Changes to a minibinder for colanic acid biosynthesis acetyltransferase, step by step

The target is colanic acid biosynthesis acetyltransferase from Planctomycetota, possibly one domain of it.

Target sequence: MTCERLDYLSRTPVVVTFWTSLGSGVWRITNGTLFRFPLPIFNFLRVGLLRLFGAKIGRDVFVESSVRVDAPWNLVIGDEVKIEKCVVLNAIGGVSIGSKCQISPYAHFCSANHDYTELSMRVLACPIVIEEDCWIAVDSFVGPNTRIGAGSLLASRSTAFGDLPAKSLLVGEPARRLRSAGGLFDTRNLDSVT

Starting binder sequence: SHAVEAQFKELRKLLKELKKRLDELGEEIQEFKEENPDATPEEIKEMKDEFIEDNKELFEAIKKSFKFILNNGDEDDMEELDDLIKEYQSLLGI

A model of the two together, with the target as the first chain:
Amino acid sequence: MTCERLDYLSRTPVVVTFWTSLGSGVWRITNGTLFRFPLPIFNFLRVGLLRLFGAKIGRDVFVESSVRVDAPWNLVIGDEVKIEKCVVLNAIGGVSIGSKCQISPYAHFCSANHDYTELSMRVLACPIVIEEDCWIAVDSFVGPNTRIGAGSLLASRSTAFGDLPAKSLLVGEPARRLRSAGGLFDTRNLDSVT
Amino acid sequence: SHAVEAQFKELRKLLKELKKRLDELGEEIQEFKEENPDATPEEIKEMKDEFIEDNKELFEAIKKSFKFILNNGDEDDMEELDDLIKEYQSLLGI
């Protein structure tokens, strides 16, 4: 079952309390200091700090030291994920990245929006789901209430919104399927050889 | 751009090499079947799995070329890349 148009419009407001604000402040300091030690061996520390602050992260995940994360307690990362330099993961509304994804430099994930239907302009939790085996290319943007189906490629400087198909090359602002890219690197069967 | 165009040339070269090696694998499998009439699908799968491992560097080079073009190409380059993706999928039967 994929995200439906109605589910996309019914996202809940983000609850802000003294304690969530304090936790966010402590995390921002941590992300700006301890997280930023550049040596590759410190990847263990960076992943550990994300987990300490509530992120759920699988095995063999690389997170470059310049990566910025908001609300790590709403971040889920599968196995064998590589997150490269200057990526921004705004997980206020939730960001889920499936296994074997590659997130290229300067990619930006924004899972929050404002409720323009209310005078308060409250922040809305607008989850992002990247299914497994996706490549998110350089300087791309993944917006609120976005799902990218498994095995898809988001081209550089593209903007993704909404429910995007699996196994596809996705291009543009807004991104849409240019053509099927199904199973690009799945070599398990070599079915062309009889 | 000049760098992307060079990478397309490299990718085409790699795909030709892959086709050559897949044709050779096909010949090996056919010879194996002729020498072993009771060959199981599992035995054929093992030959294919060994091919994938033995040629891991070629598959990684192809992946790296696709990634480079995806990161650095413009919209017109994406159309050309899509054609090569289709060719690669056809070579693998996916």

Every structure, contact and effect on binding below is a structure prediction model's reasonable guess, not a measurement.

Step 1 changes Leu70Phe + Ile94Val. In the parent sequence, Leu70 on helix 2 packs against target Trp135, Ala137, Leu153 and Ala155, and its backbone hydrogen-bonds to target Ser156. Ile94, in the tail, packs on target Gly183. It seems that the Leu70Phe + Ile94Val variant is predicted to bind the target less strongly than the parent sequence, which stays. The model gives neither new side chain a dependable position. Phenylalanine is bulkier than leucine, so it may not fit the space Leu70 fills.

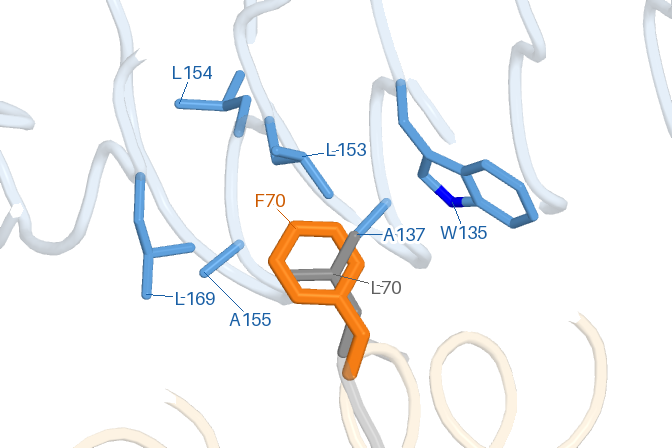
Leu70Phe beside target residues Trp135, Ala137, Leu153 and Ala155, with the old side chain in gray, the new one in orange and the target's residues in blue. The close-ups each come from a single predicted structure, whose polar contacts are dashed; some don't hold up in repeat predictions, and the text doesn't count them.

Step 2 changes Lys48Arg + Lys63Glu + Leu70Ser, all on helix 2. Lys48 hydrogen-bonds to the backbone of target Leu190 and Val193 and packs on both. Lys63 lies against target Trp135 and Phe185, and Leu70 has the greasy contacts described above. The complex between the target and this triple variant is predicted to bind less tightly than the parent sequence, so none of the changes is kept. No new contacts can be read with any trust. Serine is small and polar, and probably leaves the greasy patch around Leu70 poorly filled.

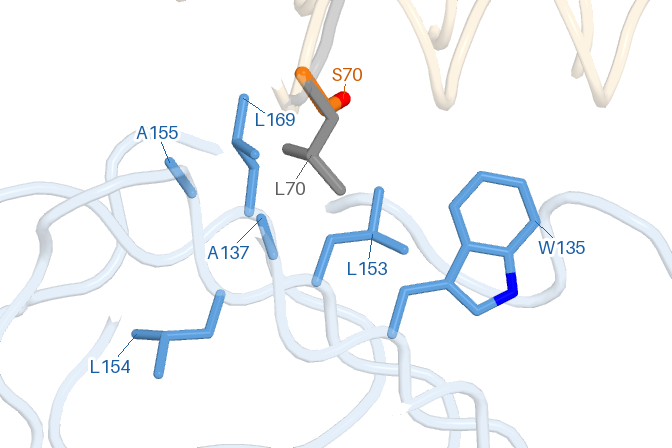
Leu70Ser, laid onto the earlier design's pose, near target residues Trp135, Ala137, Leu153 and Ala155.

Step 3 changes Asn71Asp + Asp82Ser. Asn71, on helix 2, hydrogen-bonds to target Ser104 and to the backbone of target Val138, while its own backbone bonds to target Ser156. Asp82, on helix 3, forms a salt bridge with target Arg179 and also touches Leu169. The computed verdict for Asn71Asp + Asp82Ser is stabilizing, and both changes are carried forward. Asp71 keeps all of Asn71's contacts. Ser82 still packs on Arg179 but gives up the salt bridge, and the backbone of the binder's Gly73 gains hydrogen bonds to target Ser156 and Arg157. Those bonds may help, though the contacts don't show which change brings the gain.

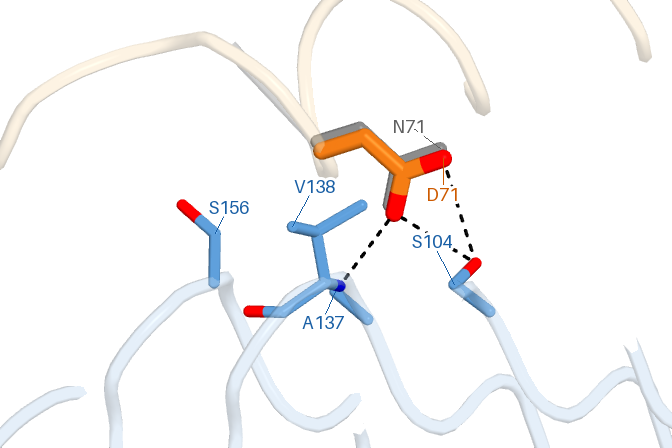
Asn71Asp with target residues Ser104, Ala137, Val138 and Ser156.

Step 4 changes Phe66Tyr + Leu70Ile + Asp83Thr. Phe66, on helix 2, packs on target Leu184 and Phe185. Leu70 is as before, and Asp83 on helix 3 has no steady contact. Were the binder to take on these three changes, the expected result would be a large loss of binding, so the parent sequence stands. The new side chains have no reliable placement. Isoleucine is as greasy as leucine but branches differently, which hints that shape matters at 70 as well as greasiness.

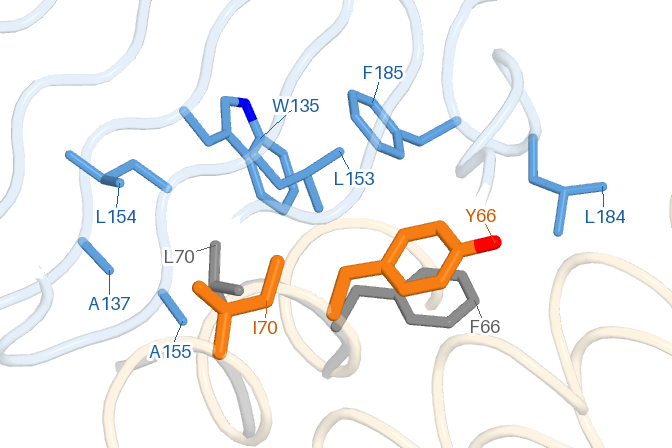
Leu70Ile and Phe66Tyr near target residues Trp135, Leu153, Ala155, Leu184 and Phe185.

Step 5 changes Asp71Glu + Gly73Ala. Asp71 holds the contacts with target Ser104, Val138 and Ser156, and Gly73, in the loop after helix 2, uses its backbone to bond to target Ser156 and Arg157. It seems that the Asp71Glu + Gly73Ala variant would bind the target far less strongly than the parent sequence, by the model's estimate, and it is dropped. Its contacts can't be trusted in detail. Glutamate carries the same charge as aspartate but is longer, so length may be what fails at 71.

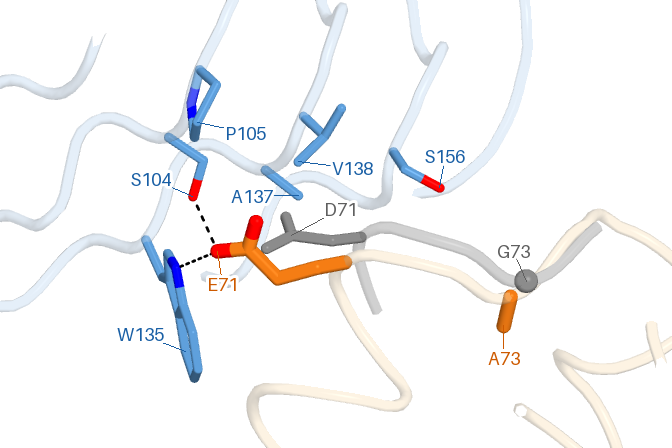
Asp71Glu and Gly73Ala near target residues Ser104, Val138 and Ser156.

Step 6 changes Lys67Asn + Leu70Met + Leu92Asn. Lys67, on helix 2, forms a salt bridge with target Glu84, hydrogen-bonds to target Ser104 and packs on target Trp135. Leu70 sits in its greasy patch, and the backbone of Leu92, on helix 3, bonds to the backbone of target Asp191 and Ser192. The complex between the target and this variant is modelled as binding far less tightly than the parent sequence, which is retained. The model can't place the replacements securely. Asparagine is shorter than lysine and may cover Trp135 less well.

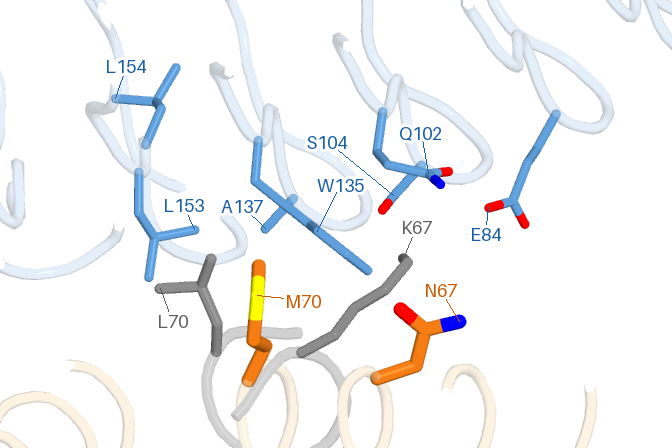
Leu70Met and Lys67Asn near target residues Glu84, Ser104, Trp135 and Leu153.

Step 7 changes Gly26Trp + Lys63Val. Gly26, on helix 1, only grazes target Val193, and Lys63 packs on target Trp135 and Phe185. The predicted verdict is destabilizing for binding, and both changes are left out. Here the new contacts are readable: Trp26 packs on Val193, and Val63 keeps Phe185 but loses Trp135. Nearby, the binder's Asp71 picks up Trp135, while Lys67 reaches Phe185 but loses its salt bridge with Glu84. This mix of gains and losses doesn't explain the weaker result.

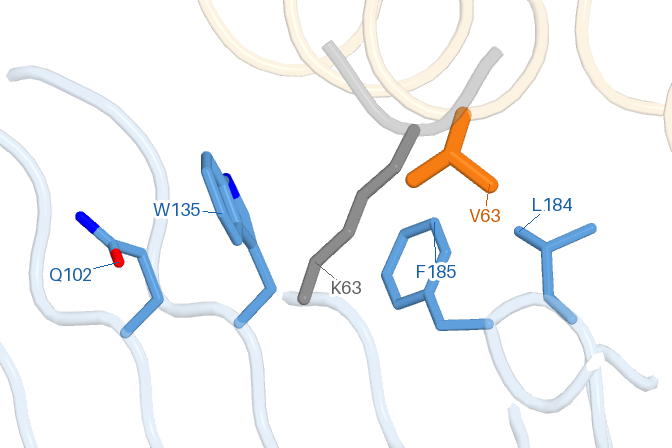
Lys63Val with target residues Trp135, Leu184 and Phe185.

Step 8 changes Gly73His + Glu75Phe + Tyr88Leu. Gly73 makes its backbone bonds to target Ser156 and Arg157. Glu75 and Tyr88, both on helix 3, pack on target Val171 and Leu184 respectively. Were the binder to take on these changes, the computed result would be a large loss of binding, and the parent sequence remains. None of the three new residues settles into a trustworthy contact. Histidine puts a bulky side chain where glycine has none, which may disturb the close backbone approach.

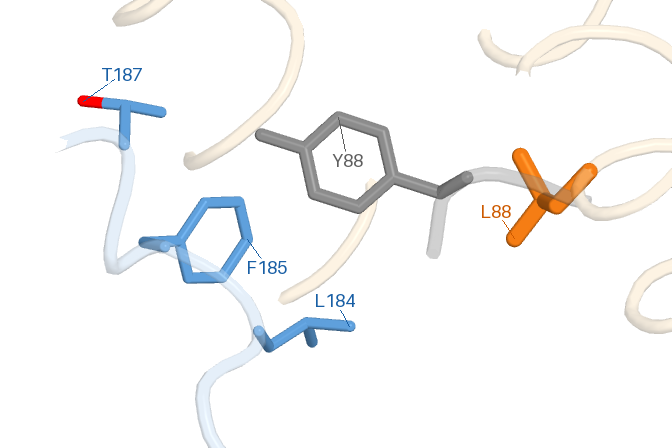
Tyr88Leu, laid onto the earlier design's pose, near target residues Leu184, Phe185 and Thr187.

Step 9 changes Ile29Tyr + Asp71Ile + Ile85Leu. Ile29, on helix 1, skims target Val193 and Thr194. Asp71 has its hydrogen bonds to Ser104 and Val138, and Ile85, on helix 3, packs on target Ala181 and Leu184. It seems that this variant would bind the target far less strongly than the parent sequence, as predicted, so it goes no further. The new contacts are unclear. Isoleucine's side chain can't form hydrogen bonds, so it can't do what Asp71 does.

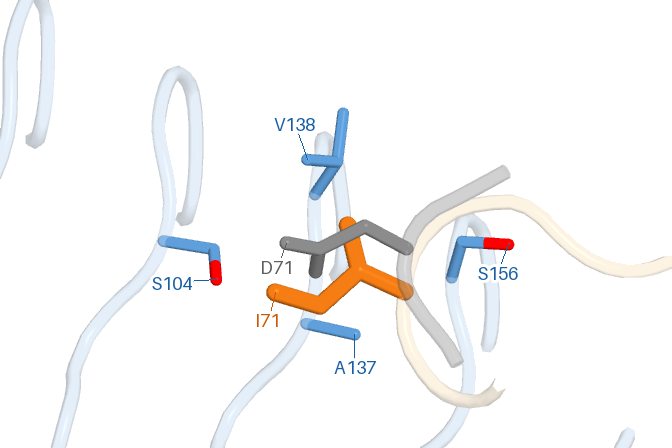
Asp71Ile, laid onto the earlier design's pose, near target residues Ser104, Ala137, Val138 and Ser156.

Step 10 changes Leu25Tyr + Leu70Glu. Leu25, on helix 1, packs on target Val193, and Leu70 touches Trp135, Ala137, Leu153 and Ala155. The complex between the target and the Leu25Tyr + Leu70Glu variant is expected to bind far less tightly than the parent sequence, and neither change is adopted. The model finds no firm position for either. A negative charge at 70 would face mostly greasy target residues, a likely penalty.

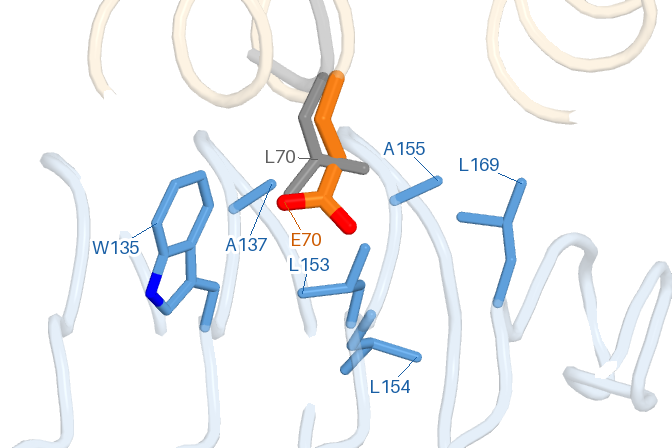
Leu70Glu, laid onto the earlier design's pose, near target residues Trp135, Ala137, Leu153 and Ala155.

Step 11 changes Lys48Leu + Ser82Ile. Lys48 hydrogen-bonds to the backbone of target Leu190 and Val193, and Ser82 packs on target Arg179. The modelled verdict is strongly destabilizing, so the parent sequence is unchanged. The resulting contacts are too uncertain to describe. Leucine could still offer greasy contact at 48, but its side chain can't make lysine's hydrogen bonds, which may account for part of the loss.

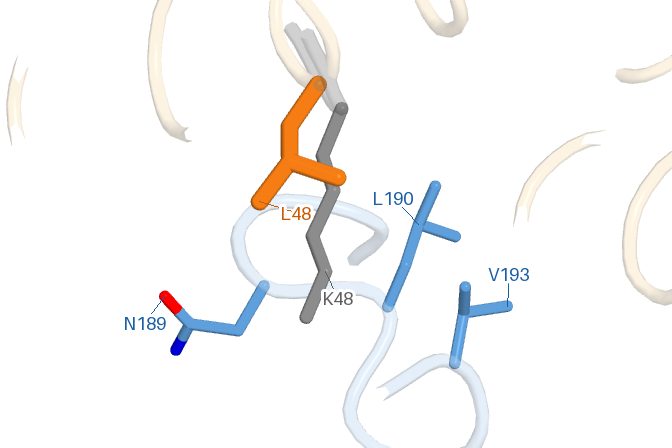
Lys48Leu, laid onto the earlier design's pose, near target residues Asn189, Leu190 and Val193.

Step 12 changes Lys67Phe + Glu75Tyr. Lys67 has its salt bridge with target Glu84, its bond to Ser104 and its packing on Trp135, while Glu75 packs on target Val171. Were the binder to take on Lys67Phe + Glu75Tyr, the predicted result would be an improvement in binding, and both join the parent sequence. Phe67 gives up the polar contacts and packs on Trp135 and Phe185, and Tyr75 stays on Val171. The binder's Asp71 now also bonds to Trp135, though its backbone bond to Ser156 is lost. An aromatic ring between two aromatic target residues is a plausible source of the gain, but Tyr75 may contribute.

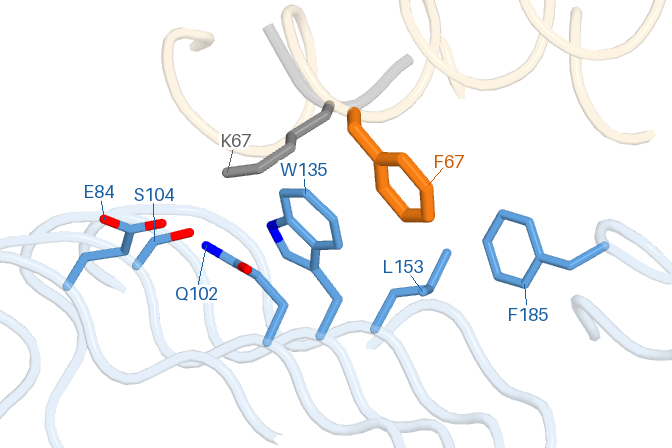
Lys67Phe with target residues Glu84, Ser104, Trp135 and Phe185.

Step 13 changes Phe51Tyr + Phe59Tyr + Gln89Glu. On helix 2, Phe51 packs on target Leu190 and Phe59 on target Thr187. On helix 3, Gln89 hydrogen-bonds to the backbone of target Ser180 and Gly182. It seems that this variant would bind the target far less strongly than the parent sequence, in the model's view, and it is set aside. Both tyrosines keep the old packing, but Glu89 only brushes target Arg179, and the binder's Ser82 loses its hydrogen bond to that arginine. The added hydroxyls may sit poorly against greasy surroundings, though the contacts don't prove it.

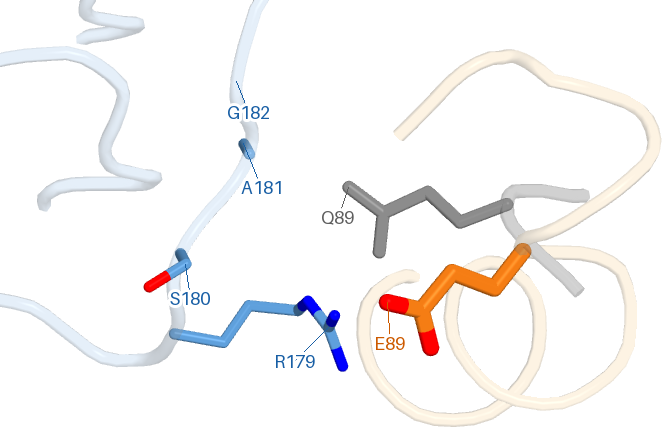
Gln89Glu with target residues Arg179, Ser180, Ala181 and Gly182.

Step 14 changes Ile52Val + Tyr88Met + Gln89Glu. Ile52, on helix 2, packs on target Thr187, Arg188 and Leu190. Tyr88 packs on target Leu184, and Gln89 has its bonds to Ser180 and Gly182. The complex between the target and this variant is predicted to bind more tightly than the parent sequence, and all three changes are kept. Val52 lets go of Arg188, Met88 touches both Leu184 and Phe185, and Glu89 now forms a salt bridge with Arg179. The binder's Lys45 and Lys48 also gain hydrogen bonds to the backbone of target Arg188 and Asn189. Methionine's long, greasy side chain may help at 88, but the three effects can't be separated.

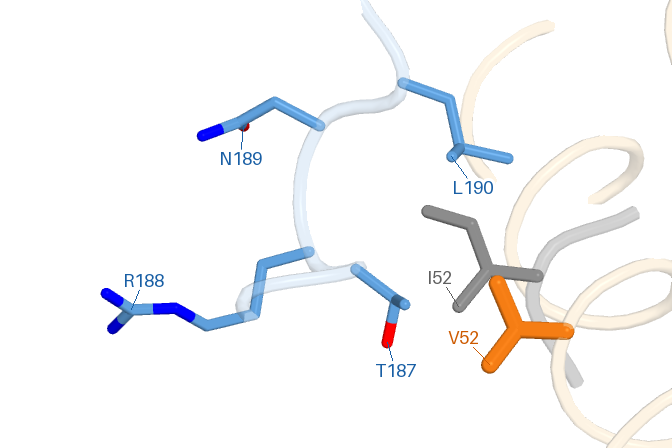
Ile52Val with target residues Thr187, Arg188, Asn189 and Leu190.

Step 15 changes Glu79Asp + Glu89Gln + Ile94Val. Glu79, on helix 3, packs on target Leu178, Glu89 holds its salt bridge with Arg179, and Ile94 packs on Gly183. The computed verdict is stabilizing for binding, and the parent sequence takes on all three. Asp79 merely skims Leu178, Gln89 regains its bonds to the backbone of Ser180 and Gly182, and Val94 stays on Gly183. The binder's Tyr75 also gains a hydrogen bond to the backbone of target Arg157. Glutamine's neutral, polar side chain suits backbone bonding, which may be part of the gain.

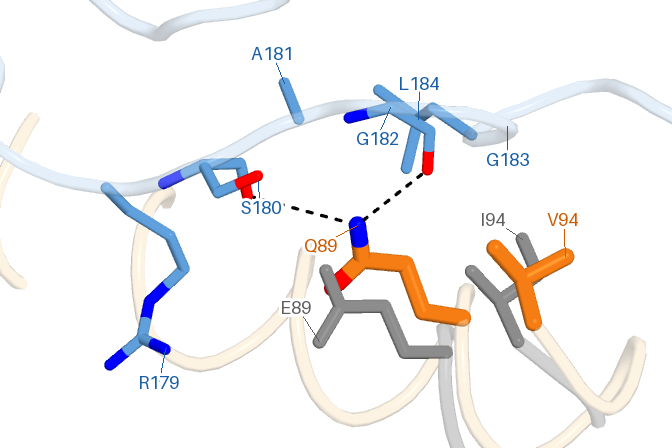
Glu89Gln and Ile94Val with target residues Arg179, Ser180, Gly182 and Gly183.

Step 16 changes Lys48Arg + Met78Lys. Lys48 hydrogen-bonds to the backbone of target Asn189, Leu190 and Val193, and Met78, on helix 3, packs on target Ala155 and Val171. Were the binder to take on Lys48Arg + Met78Lys, the expected result would be a large loss of binding, so both are refused. Neither new side chain has a dependable pose. Lysine brings a charge to a greasy spot at 78, a probable cost.

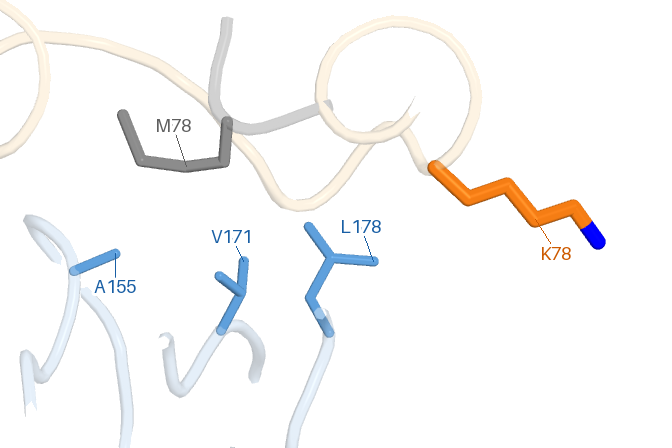
Met78Lys, laid onto the earlier design's pose, near target residues Ala155, Val171 and Leu178.

Step 17 changes Leu22Tyr + Phe51Met + Ser90His. Leu22, on helix 1, packs on target Val193, Phe51 packs on Leu190, and Ser90, on helix 3, just reaches Ser192. It seems that this variant would bind the target less strongly than the parent sequence, according to the prediction, and it isn't carried forward. Tyr22 touches both Leu190 and Val193, but Met51 and His90 hold no steady contact, and the binder's Lys45 and Lys48 lose their bonds to Arg188 and Asn189. Methionine lacks phenylalanine's ring, which may be why Leu190 is left uncovered by residue 51.

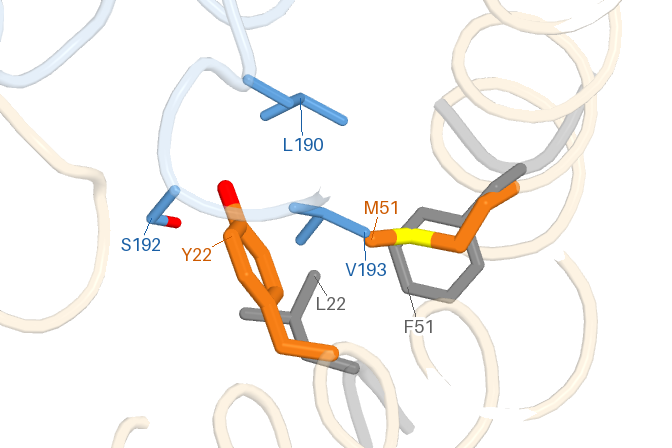
Leu22Tyr and Phe51Met with target residues Leu190, Ser192 and Val193.

Step 18 changes Lys63Arg + Asp79Arg + Gly93Arg. Lys63 packs on target Phe185, Asp79 skims Leu178, and Gly93, in the tail, lies close to target Asp191 and Ser192. The complex between the target and this variant is predicted to bind less tightly than the parent sequence, which is kept. Arg63 and Arg79 touch what their predecessors touched, and Arg93 adds contacts with Ser192. Yet Phe51 loses Leu190, and Lys45 and Lys48 again lose their bonds to Arg188 and Asn189. Those losses may outweigh the local gain.

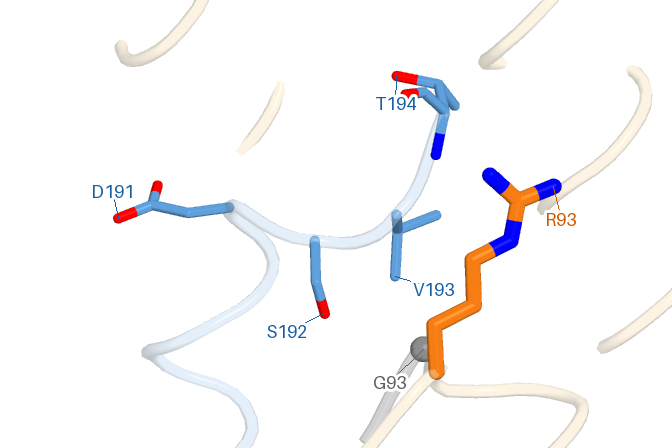
Gly93Arg with target residues Asp191, Ser192, Val193 and Thr194.

The best design overall is therefore the one from step 15, predicted to bind far better than the starting sequence. It differs from the start by Ile52Val, Lys67Phe, Asn71Asp, Glu75Tyr, Glu79Asp, Asp82Ser, Tyr88Met and Ile94Val.

Final binder sequence: SHAVEAQFKELRKLLKELKKRLDELGEEIQEFKEENPDATPEEIKEMKDEFVEDNKELFEAIKKSFFFILDNGDYDDMDELSDLIKEMQSLLGV

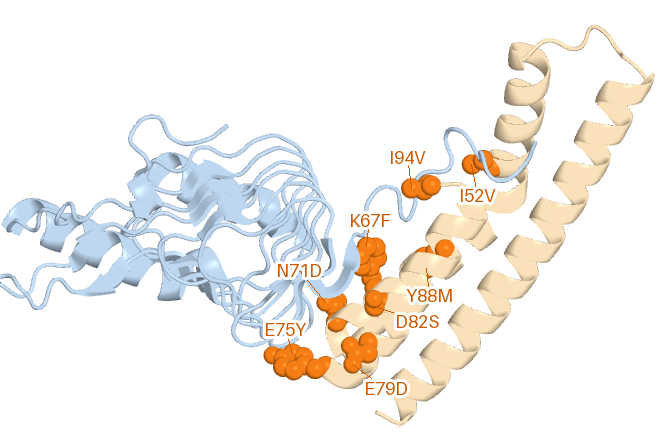
The whole final complex, with the target in pale blue, the binder in pale orange and the side chains that differ from the start as orange spheres.

What this target wants, as far as the predictions go, is a greasy helix 2 with a few well-placed polar groups. Position 70 favors leucine: phenylalanine, serine, isoleucine, methionine and glutamate all come out worse there, though always alongside other changes. Next to it, position 67 favors a large aromatic side chain against target Trp135 and Phe185, and position 51 appears to favor phenylalanine against Leu190. Position 71 favors a short side chain that can hydrogen-bond, with aspartate best so far; a longer or greasy one is best avoided. Position 48 favors lysine, which reaches the target's backbone near Leu190 and Val193, while arginine and leucine both appear in weaker variants.

After helix 2, Gly73 is best left alone, since alanine and histidine both accompany large predicted losses. On helix 3, tyrosine at 75 and methionine at 88 belong to improved designs, and 78 is best kept greasy. Position 89 is less settled: glutamate appears in both a weaker and a stronger variant, and the return to glutamine comes with a further gain. Because nearly every lesson here rests on changes made together, testing them singly would be the natural way to firm them up.